# Mutating a minibinder against streptothricin hydrolase

A loop methionine of bacterial streptothricin hydrolase stood out in this binding site, with several side chains of a 63-residue helical minibinder gathered around it.

Target sequence: MKNAAVLIVDMQSALVKEHPNREGELIETIRSVAAAARGNGVELIYVRHCGRSGGMLERGAQGWEIHEAVAPQPGEKIFDKRFNSAFRETGLREYLEGKGIKTIVLMGMQTEYCIDATCKVAFEYGYGVVIPAGGSSTYDNALFAADKLQLFYESFIWGSRFAKVIPADEVAWMLSE

Starting binder: MSELDRLLRRLSKQLRRAAEPDDDLAEYGLGPGTPEALAELIEEVRRLARRYGREADFEAARQ

Predicted starting complex, target first:
Amino acid sequence: MKNAAVLIVDMQSALVKEHPNREGELIETIRSVAAAARGNGVELIYVRHCGRSGGMLERGAQGWEIHEAVAPQPGEKIFDKRFNSAFRETGLREYLEGKGIKTIVLMGMQTEYCIDATCKVAFEYGYGVVIPAGGSSTYDNALFAADKLQLFYESFIWGSRFAKVIPADEVAWMLSE
Amino acid sequence: MSELDRLLRRLSKQLRRAAEPDDDLAEYGLGPGTPEALAELIEEVRRLARRYGREADFEAARQ
Repeated sequence: MKNAAVLIVDMQSALVKEHPNREGELIETIRSVAAAARGNGVELIYVRHCGRSGGMLERGAQGWEIHEAVAPQPGEKIFDKRFNSAFRETGLREYLEGKGIKTIVLMGMQTEYCIDATCKVAFEYGYGVVIPAGGSSTYDNALFAADKLQLFYESFIWGSRFAKVIPADEVAWMLSE
Repeated sequence: MSELDRLLRRLSKQLRRAAEPDDDLAEYGLGPGTPEALAELIEEVRRLARRYGREADFEAARQ
């Protein structure tokens, strides 16, 4: 699928060390889709959040680096961001347009924050958005368990409204075509 | 794990976050919720624990 790119958002060491819901399944989903993309000439693009000075995601801190389990290979593109959307003030849109990308496969953290914001901005810019089921995660909060948030966003917010939400093996198959 | 067991773990975690706030963690969704959200969680867990005769577990989660 030559007009697609895979976007891996905020899979940073400090956030993974806080153990997002189903951390192992999240990592395996990302690795599986990444392997399919690389094997079929579909570009992988990473996005890294730069947090406040002195915080765990400060640019250059160990926790700010992309987690080793899903690390980029040499030459793979990395954007740094400071807002929830991967598009805001990053040059990502210009990069995707320059490559003729029409479809974004979106994965990473956090379901209700950066993934949701990036999904909706991509949709408003006219991209097709594909989110592998289980390809995002988050943490429990006082109102909701993380698994309920993931299911809510996948089933009621994104699917059929902003994105295709399909099993990771179907995404991998799609990328091979 | 039962629904009540999951709720008890969530309550314990949210109470610890509220007792020991960390602005860095809060920035990334790992902070306490509002007092109102926490109060709703407390009442939900209390009600379910009472229903199943597990009030002692509820009190332990609140320590």

All structures and outcomes here were predicted computationally, and none was tested by experiment.

The binder's helix 2 lay against target M56, with Y28 also reaching target L15, H49 and L57, while binder D24 and E27 formed salt bridges with target R52. Helices 1 and 3 met the target's D140 to A145 loop. This design was the first lead.

## Trial 1

R17->K, L30->R and L38->K were made together. R17 in helix 1 had hydrogen-bonded to the target's D140 backbone, loop residue L30 had rested on target E18 and Y139, and L38 in helix 3 had grazed target A142. Once they were made, the predicted interaction was undermined. The variant could not be placed reliably. Trading two leucines for charges may have cost packing, but no mutation was isolated.

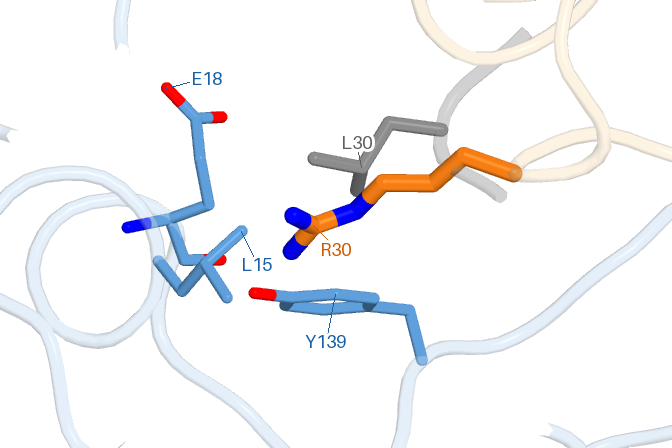
L30->R overlaid on the earlier pose, with the old side chain gray, the new one orange and target L15, E18 and Y139 blue. Dashes in these pictures mark polar contacts in a single prediction; the discussion ignores those that don't recur across predictions.

## Trial 2

P21->G changed a binder loop residue with no lasting target contact. For this variant, predicted binding deteriorated, and its position was uncertain. Proline restricts the backbone whereas glycine frees it, so the loop may have held helix 2 less firmly.

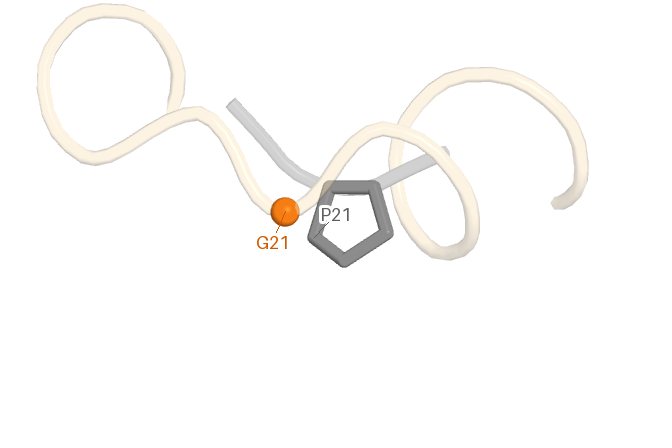
P21->G, with no target residue near enough to draw.

## Trial 3

G33->F replaced a binder loop glycine that brushed target A142. Following the mutation, the modelled complex was less stable, with no dependable arrangement. The ring may have lacked room, or the turn may have needed glycine's flexibility.

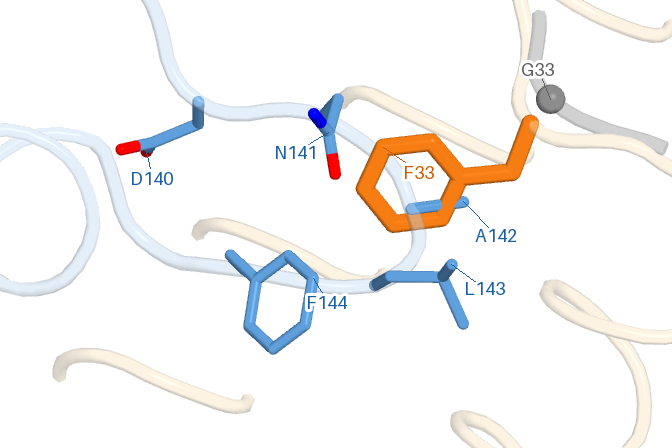
G33->F overlaid on the earlier pose beside target D140 to F144.

## Trial 4

R10->I, R17->G and L41->Q came together. In helix 1, R10 had lain against target D140, F144 and A145, and R17 had bonded to D140's backbone; L41 in helix 3 had skimmed target A142. Once these were made, the computed interaction weakened and no clear pose emerged. Glycine may have loosened helix 1, though the three effects could not be separated.

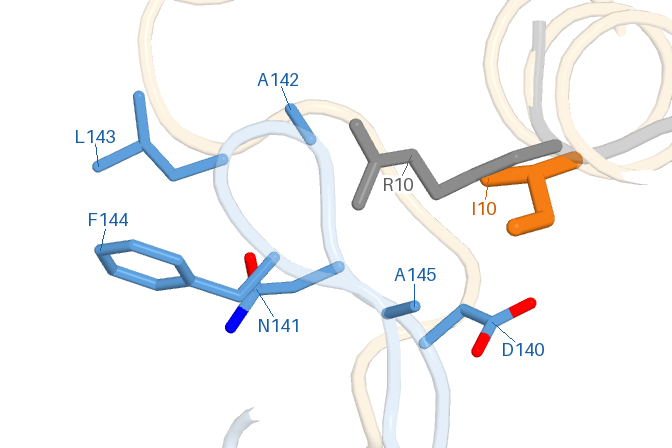
R10->I overlaid on the earlier pose beside target D140 to A145.

## Trial 5

D23->E and L25->A altered helix 2, where D23 had grazed target R52 and L25 had leaned on target M56. For this variant, predicted binding improved, and it became the current lead.

E23 and A25 touched those same partners only lightly, and binder Q14 lost its hydrogen bond to the target's A142 backbone, so contacts did not explain the gain. Glutamate suits helices better than aspartate, as alanine also suits them well, which may have steadied helix 2.

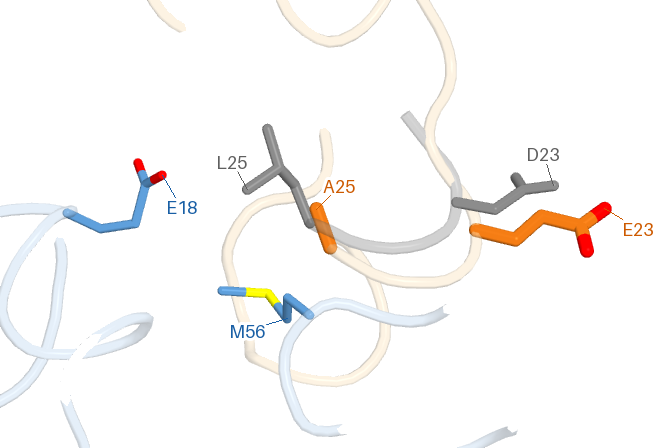
L25->A and D23->E, with target E18 and M56.

## Trial 6

R10->K, Q14->R and L38->Y were combined. R10 had contacted target D140 and F144, bonding to the latter's backbone; Q14 had rested on target N141 and A142, and L38 had brushed A142. Following these mutations, the predicted complex was far less stable and had no reliable geometry. Larger residues at 14 and 38 possibly crowded the target loop.

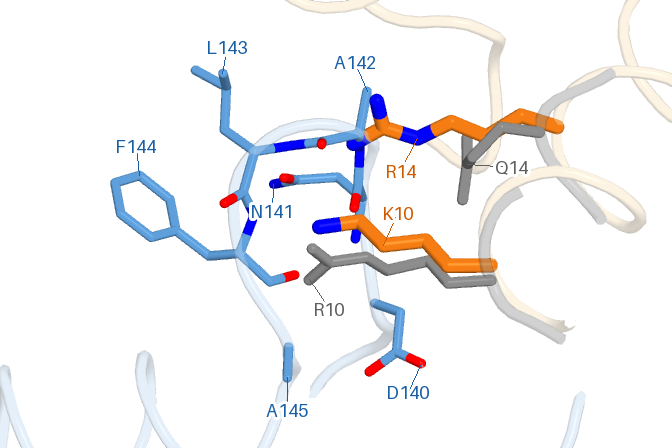
R10->K and Q14->R overlaid on the earlier pose beside target D140 to A145.

## Trial 7

Q14->L changed the helix 1 glutamine lying against target N141 and A142. Once it was made, the modelled interaction was strengthened, and the mutation was kept.

L14 retained both contacts, and its nonpolar side chain probably suited the methyl group of A142. Binder R17 exchanged its bond to target D140 for a salt bridge with target E18, binder R6 paired with target D147, and binder E23 settled against target R52.

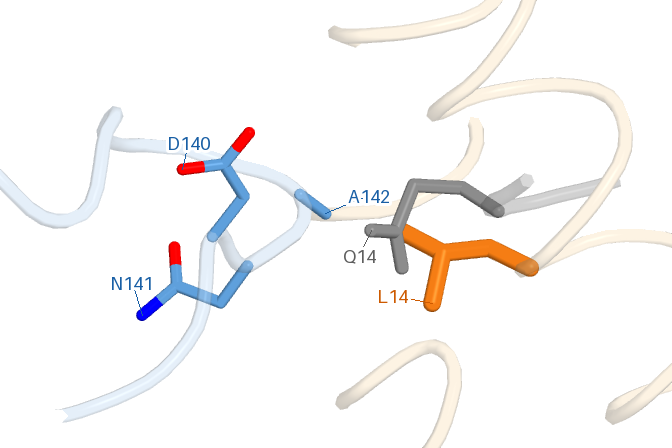
Q14->L beside target D140, N141 and A142.

## Trial 8

E40->I replaced a helix 3 glutamate that only just reached target L143. For this variant, predicted binding persisted about unchanged, and the current lead stayed. I40 packed against L143, a reasonable hydrophobic match that apparently added little alone.

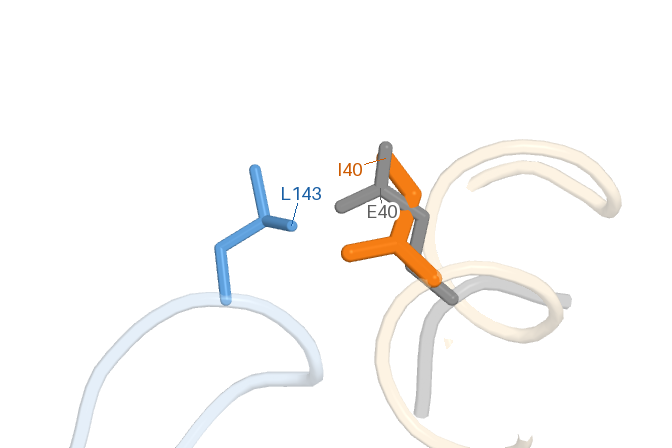
E40->I beside target L143.

## Trial 9

R10->V shortened a residue that, in the current lead, touched target D140 and A145 and hydrogen-bonded to the N141 backbone. Following the mutation, the computed complex was far less stable.

V10 reached only D140. Binder R6 left target D147 for A145, and binder Y28 lost its packing against target M56. New hydrogen bonds from binder D24 to the target backbone at R52 and L57 seemingly failed to compensate.

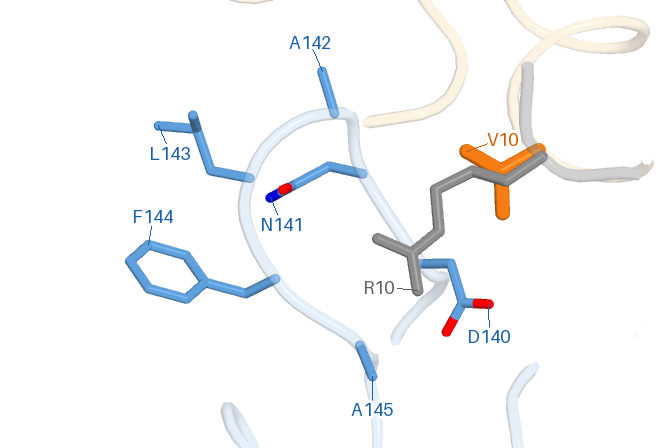
R10->V beside target D140 to A145.

## Trial 10

R10->V and E40->I were joined by R50->E in helix 3. R10 had engaged target D140, N141 and A145, E40 had grazed target L143, and R50 had no consistent target partner. Once all three were made, the predicted interaction was strengthened, giving a new current lead.

V10 met target D140, I40 met target L143, and binder R6 again moved from target D147 to A145. E50 made no stable target contact, so contacts did not explain why this combination fared better than valine alone. The charge reversal may have acted within the binder, but it was never tried separately.

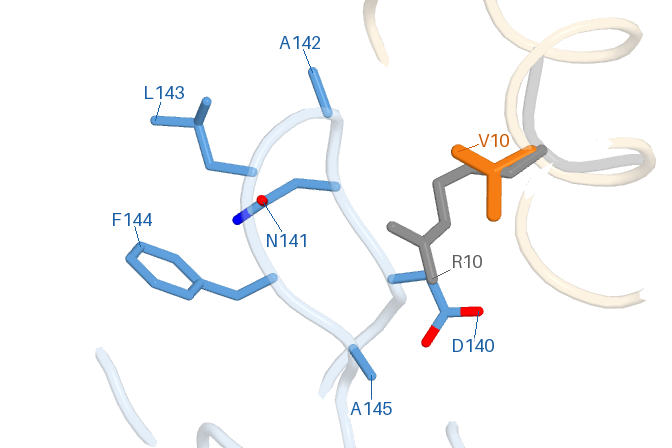
R10->V in the combined variant, beside target D140 to A145.

## Trial 11

V10->R and E23->D restored two starting residues. V10 had touched target D140, and E23 had lain along target R52 in a salt bridge. For this variant, predicted binding deteriorated.

R10 kept the D140 contact and bonded to the target's F144 backbone, but binder R6 lost its salt bridge with target D140 and its contact with A145. D23 scarcely reached R52. Aspartate may have been too short, although either mutation could have been responsible.

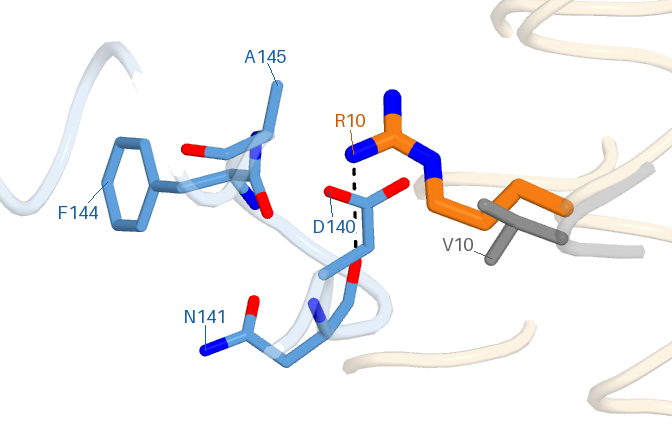
V10->R beside target D140, N141, F144 and A145.

## Trial 12

A25->D changed a helix 2 residue that by now had no regular target contact. Following the mutation, the modelled complex was more stable, and D25 was carried forward. It made no regular contact either, leaving the gain unexplained. Extra negative charge on the helix facing target R52 might have helped at a distance.

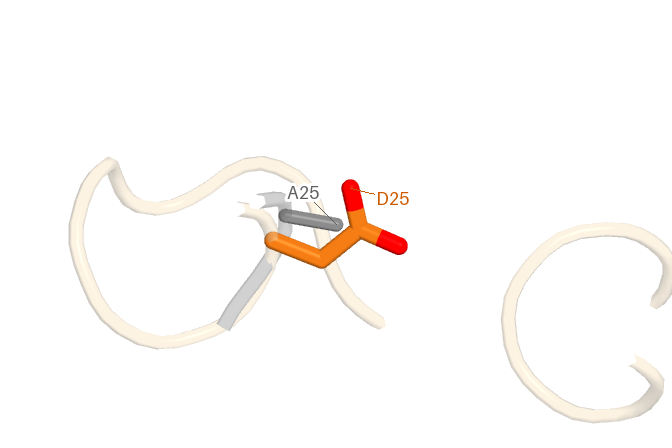
A25->D, with no target residue near enough to draw.

## Trial 13

L30->F enlarged the binder loop residue nestled against target E18, M56 and Y139. Once it was made, the predicted interaction was undermined. F30 kept those partners, but binder Y28 lost contact with target L15, suggesting that the bulkier ring disturbed its neighbour.

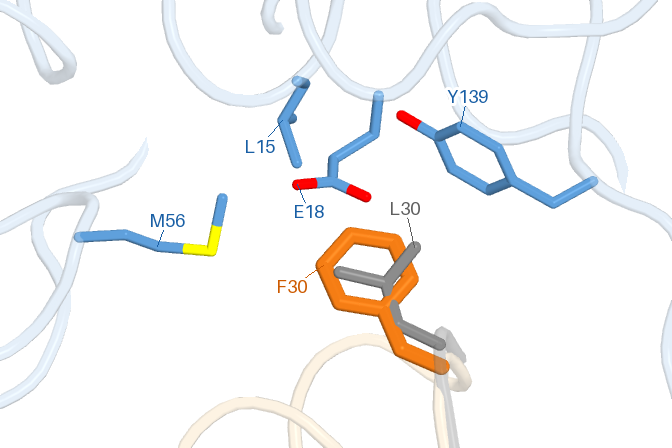
L30->F among target L15, E18, M56 and Y139.

## Trial 14

Y28->T, A37->W and L41->M were made together. Y28 had fitted against target L15, H49, M56 and L57, its backbone bonding to target Q110. In helix 3, A37 had touched target L143, and L41 target A142. For this variant, predicted binding deteriorated sharply.

The binder shifted. T28 held only L15 and M56, while W37 and M41 both met A142. Binder R6 and V10 gained contacts around target D140 and N141, but L14 lost target A142 and E23 lost target R52. Removing the tyrosine ring and adding tryptophan's bulk were both plausible causes.

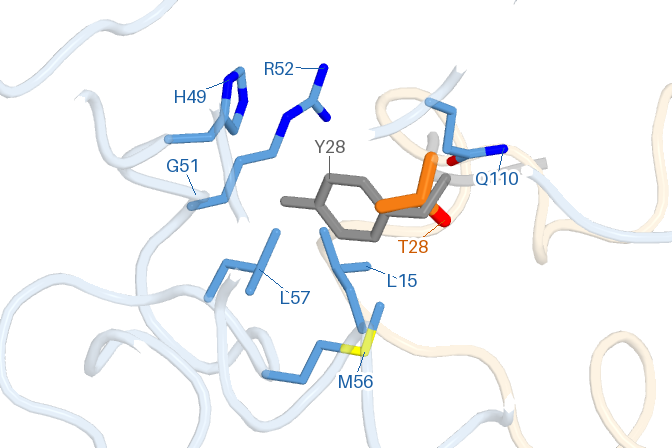
Y28->T among target residues including L15, H49, M56, L57 and Q110.

## Trial 15

R47->A trimmed a helix 3 arginine that had no persistent target contact. Following the mutation, the computed complex was about equally stable, and the change was not kept. A47 made no such contact either, so this position probably mattered little to the interface.

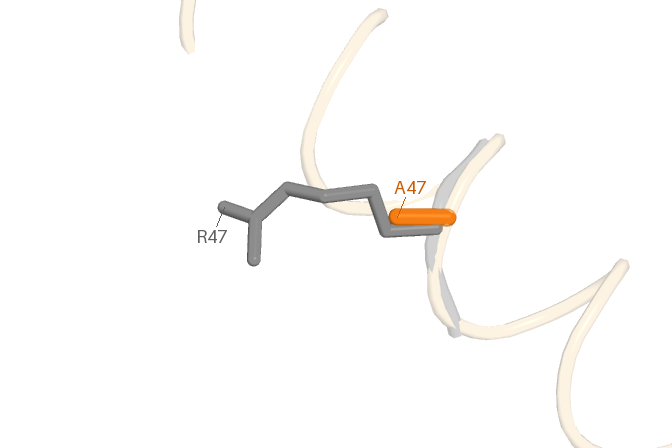
R47->A, with no target residue near enough to draw.

## Trial 16

G29->L added a side chain where the binder's loop skimmed target Y113 and Y139. Once it was made, the predicted interaction was severely undermined, and no trustworthy pose remained. Leucine probably did not fit, or could not adopt the turn following binder Y28.

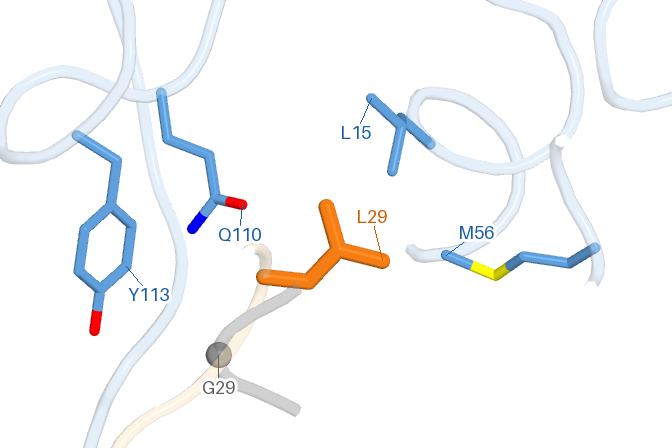
G29->L among target L15, M56, Q110 and Y113.

## Trial 17

L14->P and I40->F replaced residues resting on target A142 and L143, respectively. For this variant, predicted binding deteriorated greatly, and its placement was unclear. Proline lacks the backbone amide hydrogen a helix needs and likely disrupted helix 1, though phenylalanine may also have contributed.

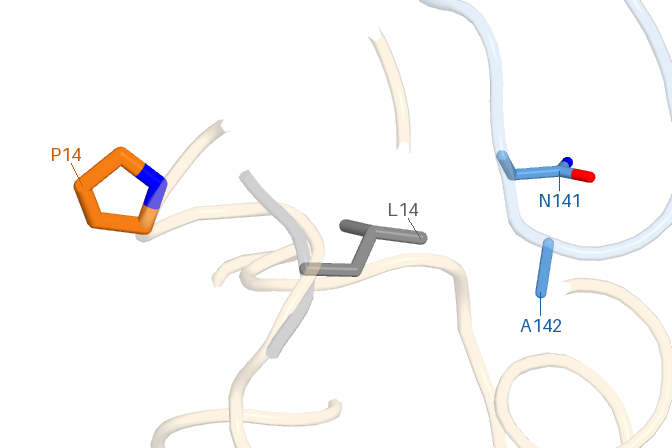
L14->P overlaid on the earlier pose beside target N141 and A142.

## Trial 18

L41->M, this time alone, changed the helix 3 leucine touching target A142. Following the mutation, the modelled complex was about equally stable, and the current lead stood. M41 kept the contact, suggesting that either nonpolar side chain served.

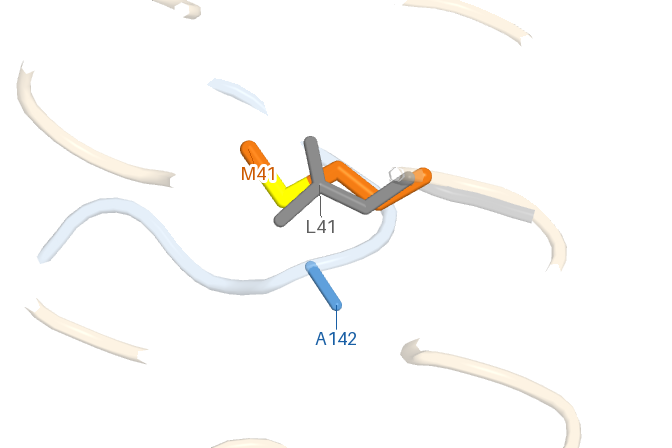
L41->M beside target A142.

## The final design

The best design came from trial 12 and was predicted to bind far better than the start. It carried R10->V, Q14->L, D23->E, L25->D, E40->I and R50->E.

Final sequence: MSELDRLLRVLSKLLRRAAEPDEDDAEYGLGPGTPEALAILIEEVRRLAERYGREADFEAARQ

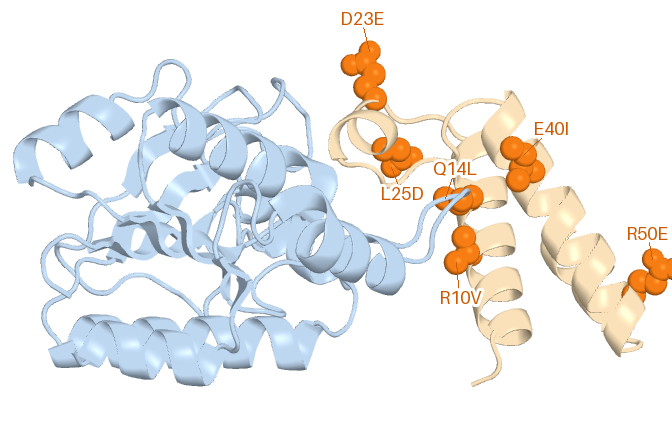
The final complex, with the target pale blue, the binder pale orange and side chains differing from the start as orange spheres.

## What the predictions favored

Around target M56, the predictions favored keeping the binder's aromatic Y28, glycine at 29 and leucine rather than phenylalanine at 30. They also favored an acidic helix 2, with E23 pairing with target R52, D24 bonding to the target's M56 backbone, and D25 helping without direct contact. Binder R17 supplied a positive partner for target E18.

Target A142 and L143 were matched by small or medium nonpolar side chains at binder L14, A37, I40 and L41, of which only L14 was shown to help alone. Binder V10, against target D140, was favored only in the company of I40 and E50.

The predictions argued against bulky replacements for binder G29 or G33 and against glycine at P21. Less certainly, since these came in combinations, they disfavored proline or arginine at 14, threonine at 28 and large aromatics along helix 3.